Client: The target is an HTH cro/C1-type domain-containing protein from Pseudomonadota: MDMRKLVGENFKRIRLSKGLTQEEFSALSGFSQQYISGLEGGRRNPTVVTLYELATALGISHLDLLRPTAGRGR

The starting binder is an antibody Fv: VH: QVQLVQSGAEVKKPGASVKVSCKASGYTFTLGYMHWVRQAPGQGLEWMGRILVGLGDTKYAPRLQDRVTMTRDTSTSTVYMELSSLRSEDTAVYYCARVDYTRRGTYWGQGTTVTVSS VL: DVVMTQSPLSLPVTLGQPASISCKSSQSLQATDGINLLHWFQQRPGQSPRRLIYKASIRASGVPDRFSGSGSGTDFTLKISRVEAEDVGVYYCMQGIQAPFTFGQGTRLEIK

The two are predicted to dock like this:
Amino acid sequence: MDMRKLVGENFKRIRLSKGLTQEEFSALSGFSQQYISGLEGGRRNPTVVTLYELATALGISHLDLLRPTAGRGR
Amino acid sequence: QVQLVQSGAEVKKPGASVKVSCKASGYTFTLGYMHWVRQAPGQGLEWMGRILVGLGDTKYAPRLQDRVTMTRDTSTSTVYMELSSLRSEDTAVYYCARVDYTRRGTYWGQGTTVTVSS
Amino acid sequence: DVVMTQSPLSLPVTLGQPASISCKSSQSLQATDGINLLHWFQQRPGQSPRRLIYKASIRASGVPDRFSGSGSGTDFTLKISRVEAEDVGVYYCMQGIQAPFTFGQGTRLEIK
């Protein structure tokens, strides 16, 4: 299990479900759009603190970013 | 239901500070941002900054960065905005606001009038 | 900072007639996915602002369908198809593409 890919896929799914563009999230959170794009592509390895900050900025628990994505939402 | 209740009106002299509170209910307080927006009499809206409530991280409008401080108290579900070195042009109604990232809009406090007069 | 310019600043309208408010930005508000990060707010006399339209054209919950938004890039319009007495107030556009988030000067809508 690639944890960077799992977090990236979860982040993208949740961001889209809330109707947020990468630019909109970037403007709110202060994370650059390039960072968010890389995160969603599984190319970033956030620290535990950064993971919590990303989740809090989305208005979710950091546990939701770690939830297995098994290819299908349940 | 989301509700934001702000502290009462204040009258201050130039050079003083004011601290406005915003008590939140109806959602998980520590998730997401609280914004502050002010409106001088007869004028438009000015974004002052925001706080990421769970971590206390802040971003301020550059015009106000040296005078504004935003904090929170998670035990009372309350966010604070403090503006120092007050000037007459700081006379305004101060609002806290929470953005709903879905289509349901933005929740605003009722506003707090701050009057700065000599 | 992104400068937001509204016109007109004062808009007297006869009850039942249409109204139109323009908002122009000093730079494009269009995100790379084509979504325009332009929002409209209404402030009735003595009340807090409320969101009317987000992302240029999407009505917020509870907003009557006589309100509509359009435009892209740097040019945006809010329309009210038939003005009612409850529509009196000040209307603001706001850009959400970059901090500091900035508002237009406001358009005061009045019934003549």

Where do they meet?

Consultant: The heavy chain (HC) lies against target Lys18, Leu20 and Leu28 and the stretch from Tyr52 to Ile60. The light chain (LC) covers the target's loop and helix from Gly19 to Leu28. Numbering is sequential along each chain, not by an antibody scheme. All structures and outcomes here are computed, not measured, with designs judged at their predicted interfaces.

Client: What happens on changing HC tyrosine 33 to asparagine? In CDR-H1, it rests against target Leu28 and Ala57 and hydrogen bonds to the Leu28 backbone.

Consultant: That variant ranks far lower than the start, which remains our template, the best design so far. No reliable bound arrangement emerges. Asparagine is probably too small and polar to replace the ring against these nonpolar residues.

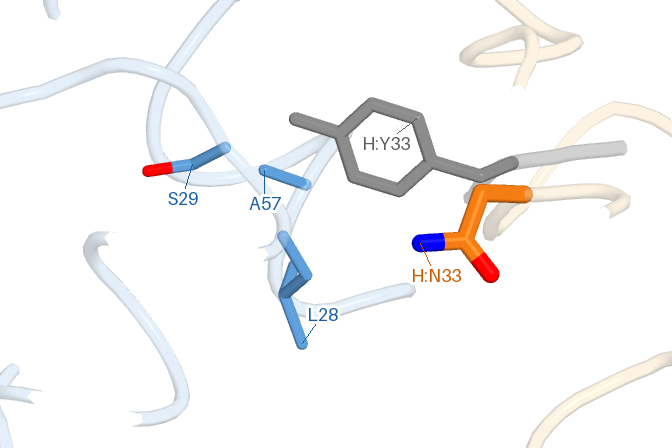
HC tyrosine 33 (gray) to asparagine (orange), with target Leu28, Ser29 and Ala57 (blue). Dashes in these pictures mark polar contacts in a single prediction; a bond that most other predictions lack is treated as absent in the text.

Client: And LC isoleucine 35 to threonine, where CDR-L1 touches target Thr21?

Consultant: The change is computed to be favorable and enters the template. Threonine keeps that contact, while LC Thr32 loses its packing against target Glu23 and LC Asp33 eases off target Thr21. A smaller, more polar residue may suit this polar patch.

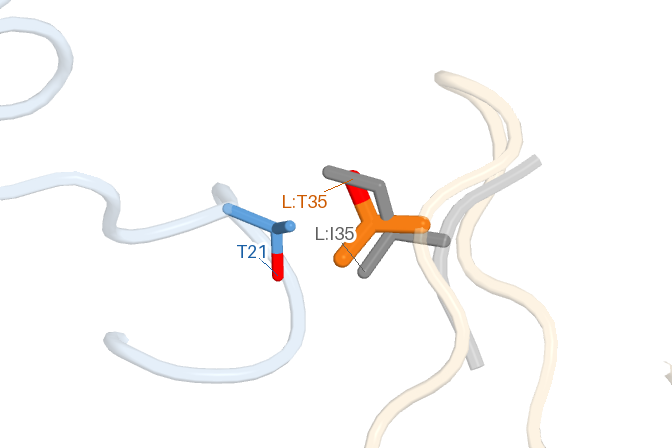
LC isoleucine 35 to threonine, beside target Thr21.

Client: LC Leu37 lies against target Glu24. What about leucine 37 to histidine?

Consultant: It ranks far below the template, and the antibody cannot be placed with confidence. A flat, polar ring may fit poorly where leucine's branched side chain sits.

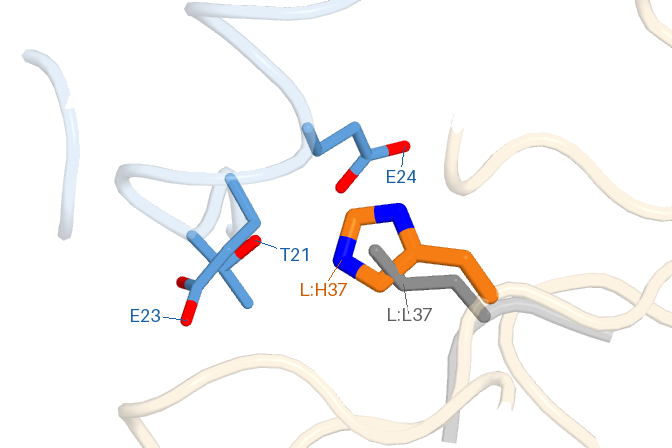
LC leucine 37 to histidine, overlaid on the earlier pose with target Thr21, Glu23 and Glu24.

Client: How does HC tyrosine 33 to arginine fare? In this template the ring still contacts target Leu28 and Ala57.

Consultant: Arginine is computed to be strongly unfavorable, leaving no dependable pose. It offers bulk, but a flexible, charged chain is presumably a poor match for that nonpolar surface.

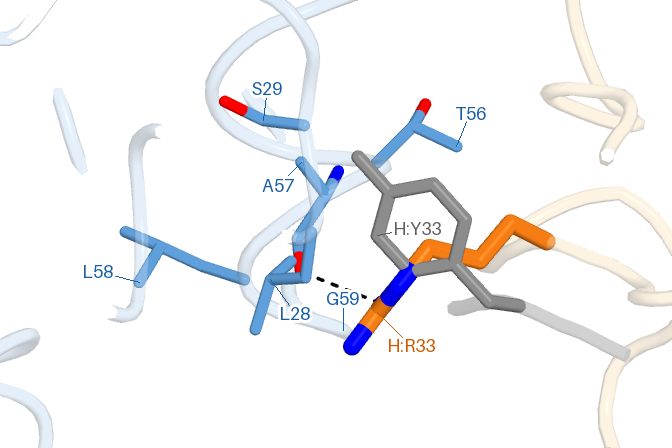
HC tyrosine 33 to arginine, with target Leu28, Ser29 and Thr56 through Gly59.

Client: What about LC leucine 37 to phenylalanine, at the contact with target Glu24?

Consultant: This ranks much lower, and its placement is uncertain. Since both a polar and a nonpolar ring do badly, shape or size probably matters here beyond hydrophobicity.

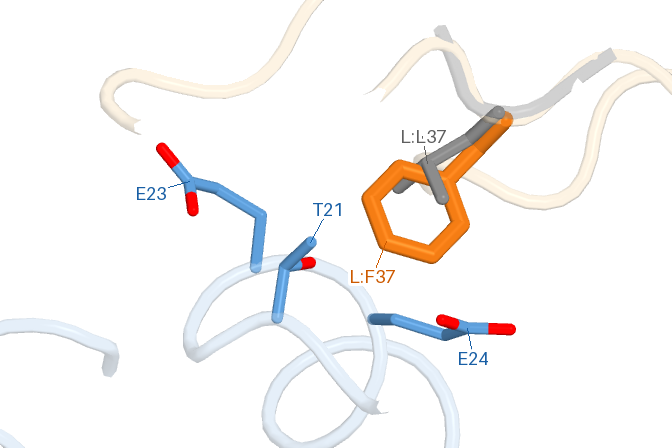
LC leucine 37 to phenylalanine, overlaid on the earlier pose with target Thr21, Glu23 and Glu24.

Client: LC Asp33 now only grazes target Thr21. What does aspartate 33 to histidine do?

Consultant: The variant ranks far lower, with no trustworthy model of the complex. So faint a contact doesn't explain that; aspartate might instead help shape CDR-L1.

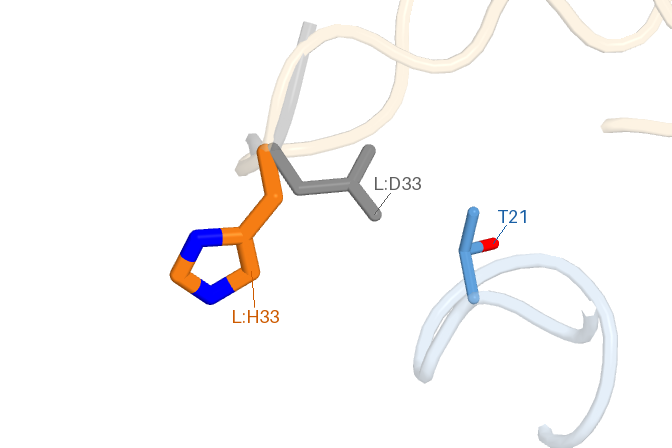
LC aspartate 33 to histidine, overlaid on the earlier pose near target Thr21.

Client: In CDR-H2, HC Leu55 meets target Tyr52 and Glu53. How about leucine 55 to phenylalanine?

Consultant: It ranks about level, so the template keeps leucine. The ring holds both contacts and also reaches target Val49, suggesting room for a larger hydrophobic group but little reward for it.

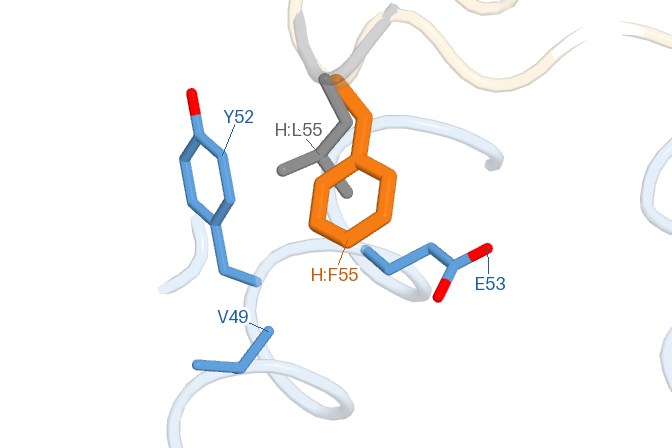
HC leucine 55 to phenylalanine, with target Val49, Tyr52 and Glu53.

Client: And LC aspartate 33 to alanine, at that glancing contact with target Thr21?

Consultant: Alanine is computed to be highly unfavorable and yields no convincing pose. Bulk alone therefore seems an unlikely explanation at this position. Both replacements remove the carboxylate, which may support the loop's conformation.

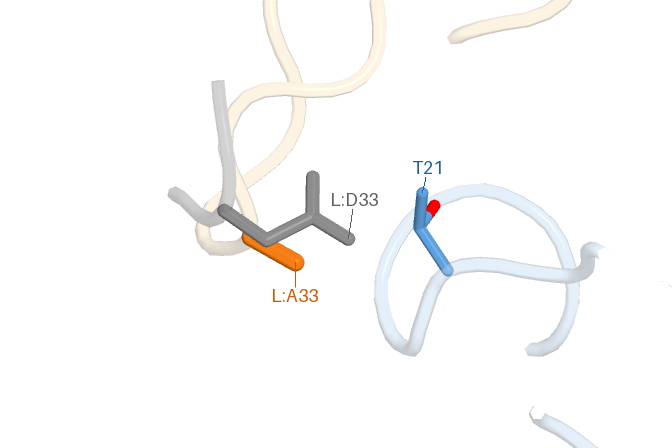
LC aspartate 33 to alanine, overlaid on the earlier pose near target Thr21.

Client: HC Gly56, in CDR-H2, makes no consistent target contact. What about glycine 56 to alanine?

Consultant: That variant ranks higher and becomes the template. Alanine has no regular partner on the target either, so direct contacts don't explain the gain. Its methyl group might restrict the loop to a useful shape.

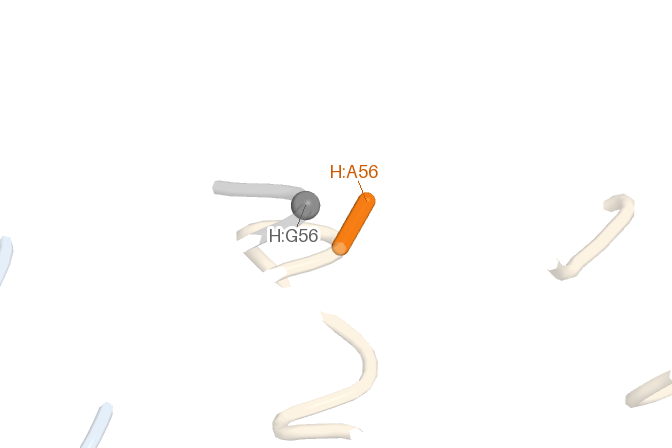
HC glycine 56 to alanine, with no target residue close enough to show.

Client: Nearby, HC Gly54 just brushes target Thr56. What comes of glycine 54 to threonine?

Consultant: The change is computed to be roughly neutral, and glycine stays. Threonine settles against target Thr56, while HC Tyr33 loses a contact the template makes with target Ser29. The two effects may cancel.

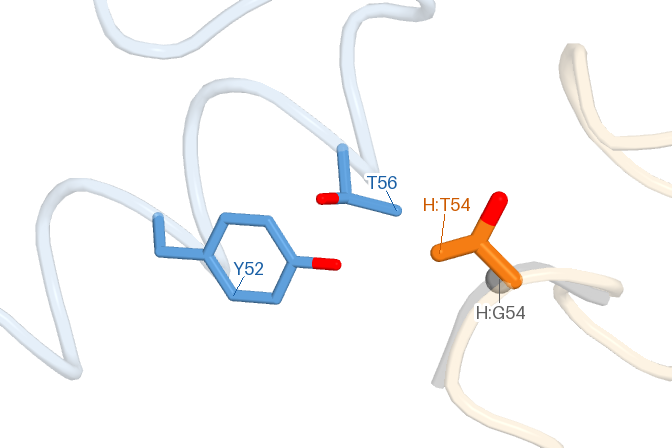
HC glycine 54 to threonine, with target Tyr52 and Thr56.

Client: What about HC tyrosine 33 to phenylalanine? The tyrosine now touches target Leu28, Ser29 and Ala57, and hydrogen bonds to the Ala57 backbone.

Consultant: The ranking is essentially unchanged, so the template retains tyrosine. Phenylalanine gives up the hydrogen bond but preserves the packing. Set beside asparagine and arginine, this suggests that the aromatic ring matters much more than the hydroxyl.

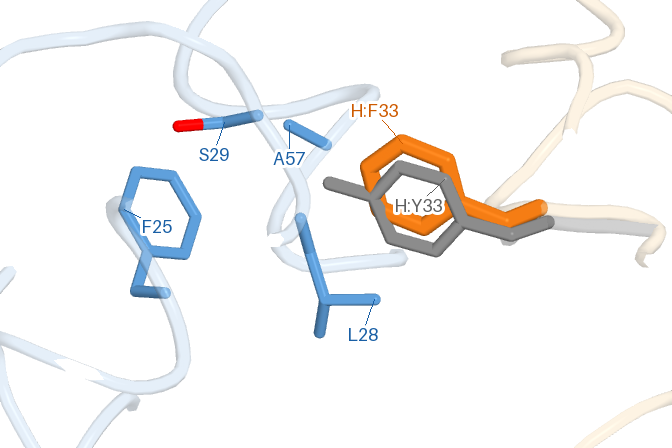
HC tyrosine 33 to phenylalanine, with target Phe25, Leu28, Ser29 and Ala57.

Client: LC Thr32 hydrogen bonds to target Glu23 through both backbone and side chain. How does threonine 32 to arginine compare?

Consultant: It ranks far lower, without a reliable bound structure. Although arginine complements glutamate in charge, its long side chain probably cannot reproduce threonine's close hydrogen-bond geometry.

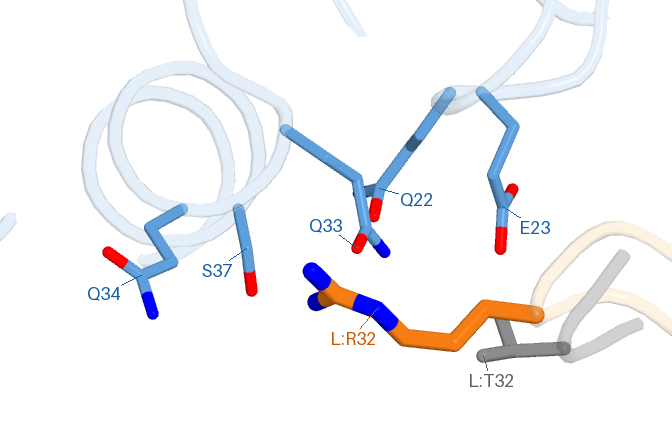
LC threonine 32 to arginine, overlaid on the earlier pose with target Gln22, Glu23, Gln33, Gln34 and Ser37.

Client: In CDR-H3, HC Thr102 hydrogen bonds to target Lys18. What about threonine 102 to valine?

Consultant: The two rank about equally, and threonine is kept. The similarly shaped valine rests against Lys18 instead, so nonpolar contact with the lysine may make up for the missing bond.

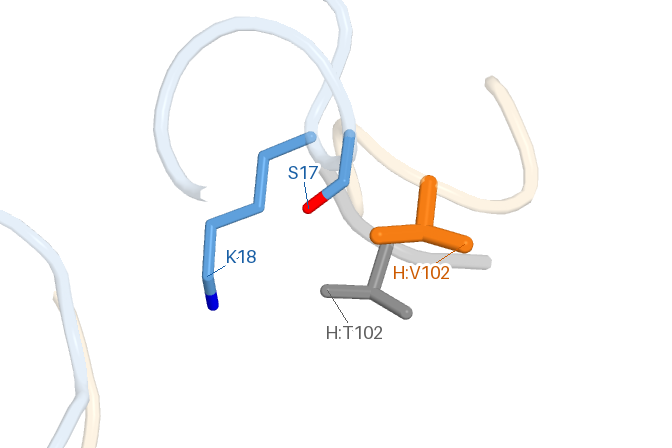
HC threonine 102 to valine, with target Ser17 and Lys18.

Client: And HC threonine 106 to isoleucine? That CDR-H3 residue has no persistent contact with the target.

Consultant: This is computed to be favorable and joins the template. Isoleucine also makes no lasting target contact, and the salt bridge from LC Lys55 to target Glu24 disappears, so the contacts don't account for the result. Better packing within the antibody is one possibility.

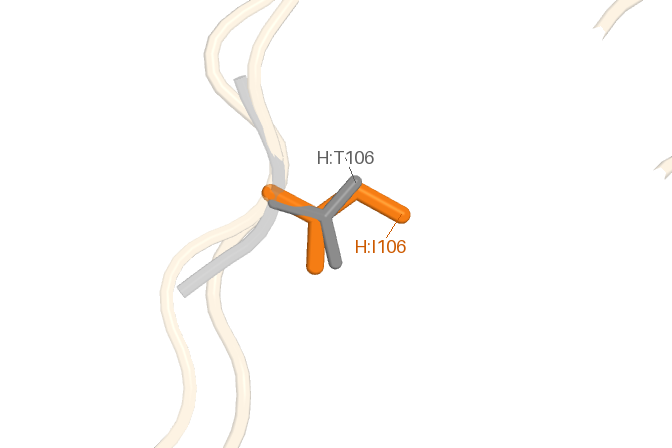
HC threonine 106 to isoleucine, with no target residue near enough to draw.

Client: LC Phe101, in CDR-L3, sits against target Ala27 and Leu28. What does phenylalanine 101 to lysine do?

Consultant: It ranks far below the template. Lysine makes no stable target contact, and the interface shifts elsewhere: for example, the LC Lys55 salt bridge returns, while HC Tyr33 loses its hydrogen bond to target Ala57. The likely cost is the loss of hydrophobic cover over target Ala27 and Leu28.

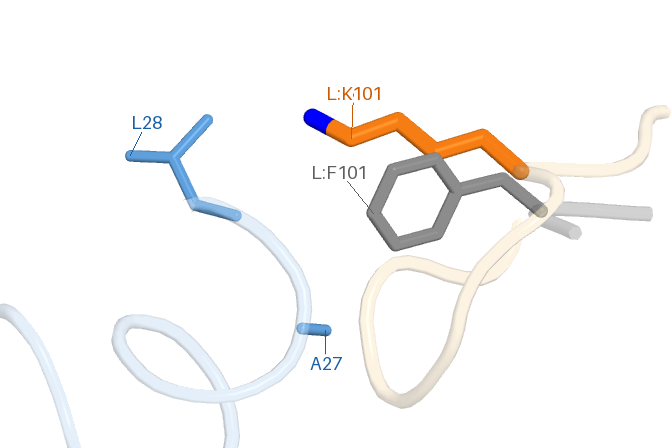
LC phenylalanine 101 to lysine, with target Ala27 and Leu28.

Client: HC Leu31, in CDR-H1, touches target Gly59. How about leucine 31 to aspartate?

Consultant: That is computed to be about neutral, so leucine remains. Aspartate only skims Gly59, which suggests that this contact contributes little.

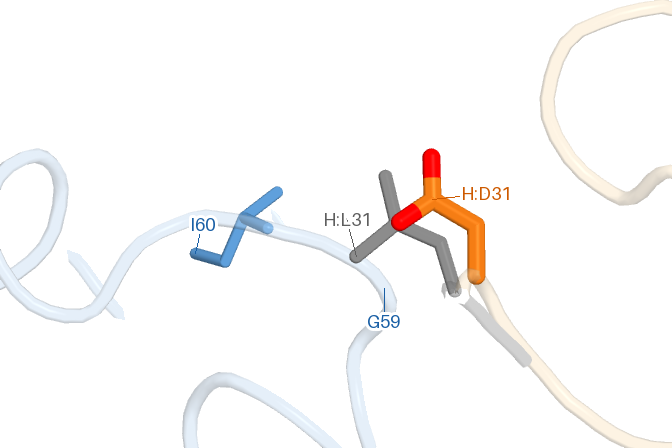
HC leucine 31 to aspartate, with target Gly59 and Ile60.

Client: Which design ranks highest overall?

Consultant: The one combining LC isoleucine 35 to threonine, HC glycine 56 to alanine and HC threonine 106 to isoleucine: VH: QVQLVQSGAEVKKPGASVKVSCKASGYTFTLGYMHWVRQAPGQGLEWMGRILVGLADTKYAPRLQDRVTMTRDTSTSTVYMELSSLRSEDTAVYYCARVDYTRRGIYWGQGTTVTVSS VL: DVVMTQSPLSLPVTLGQPASISCKSSQSLQATDGTNLLHWFQQRPGQSPRRLIYKASIRASGVPDRFSGSGSGTDFTLKISRVEAEDVGVYYCMQGIQAPFTFGQGTRLEIK

It ranks far higher than the start, and its interface is predicted with moderate confidence.

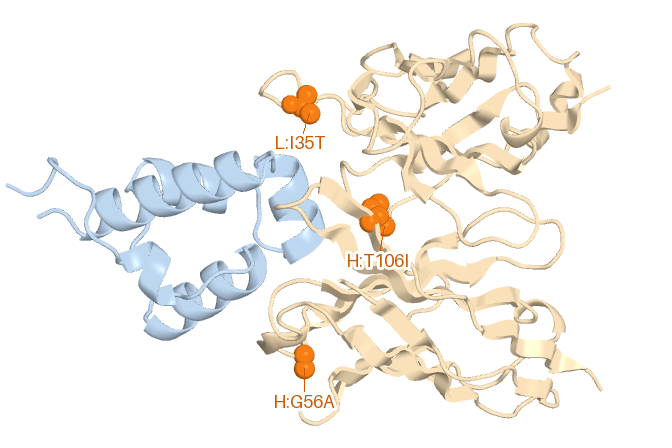
The final complex, with the target pale blue, the binder pale orange and side chains that differ from the start as orange spheres.

Client: So what does this target want from a binder?

Consultant: The predictions favor aromatic rings around target Leu28: tyrosine or phenylalanine at HC 33, and phenylalanine at LC 101. HC Tyr101 and Arg50 also contact that leucine, and HC Leu52 meets target Thr56 and Ala57, though no variant tests them.

Along target Thr21, Glu23 and Glu24, they favor compact side chains: a hydrogen-bonding threonine at LC 32, aspartate at LC 33, threonine at LC 35 and leucine at LC 37. Away from direct contact, they prefer alanine at HC 56 and isoleucine at HC 106, perhaps for loop support. HC 31, 54, 55 and 102 each tolerate the one alternative tried, without clear gain.

The predictions argue against trading the rings at HC 33 or LC 101 for polar or charged chains, putting a ring at LC 37, removing the carboxylate at LC 33, or placing arginine at LC 32, even with a target glutamate beside it.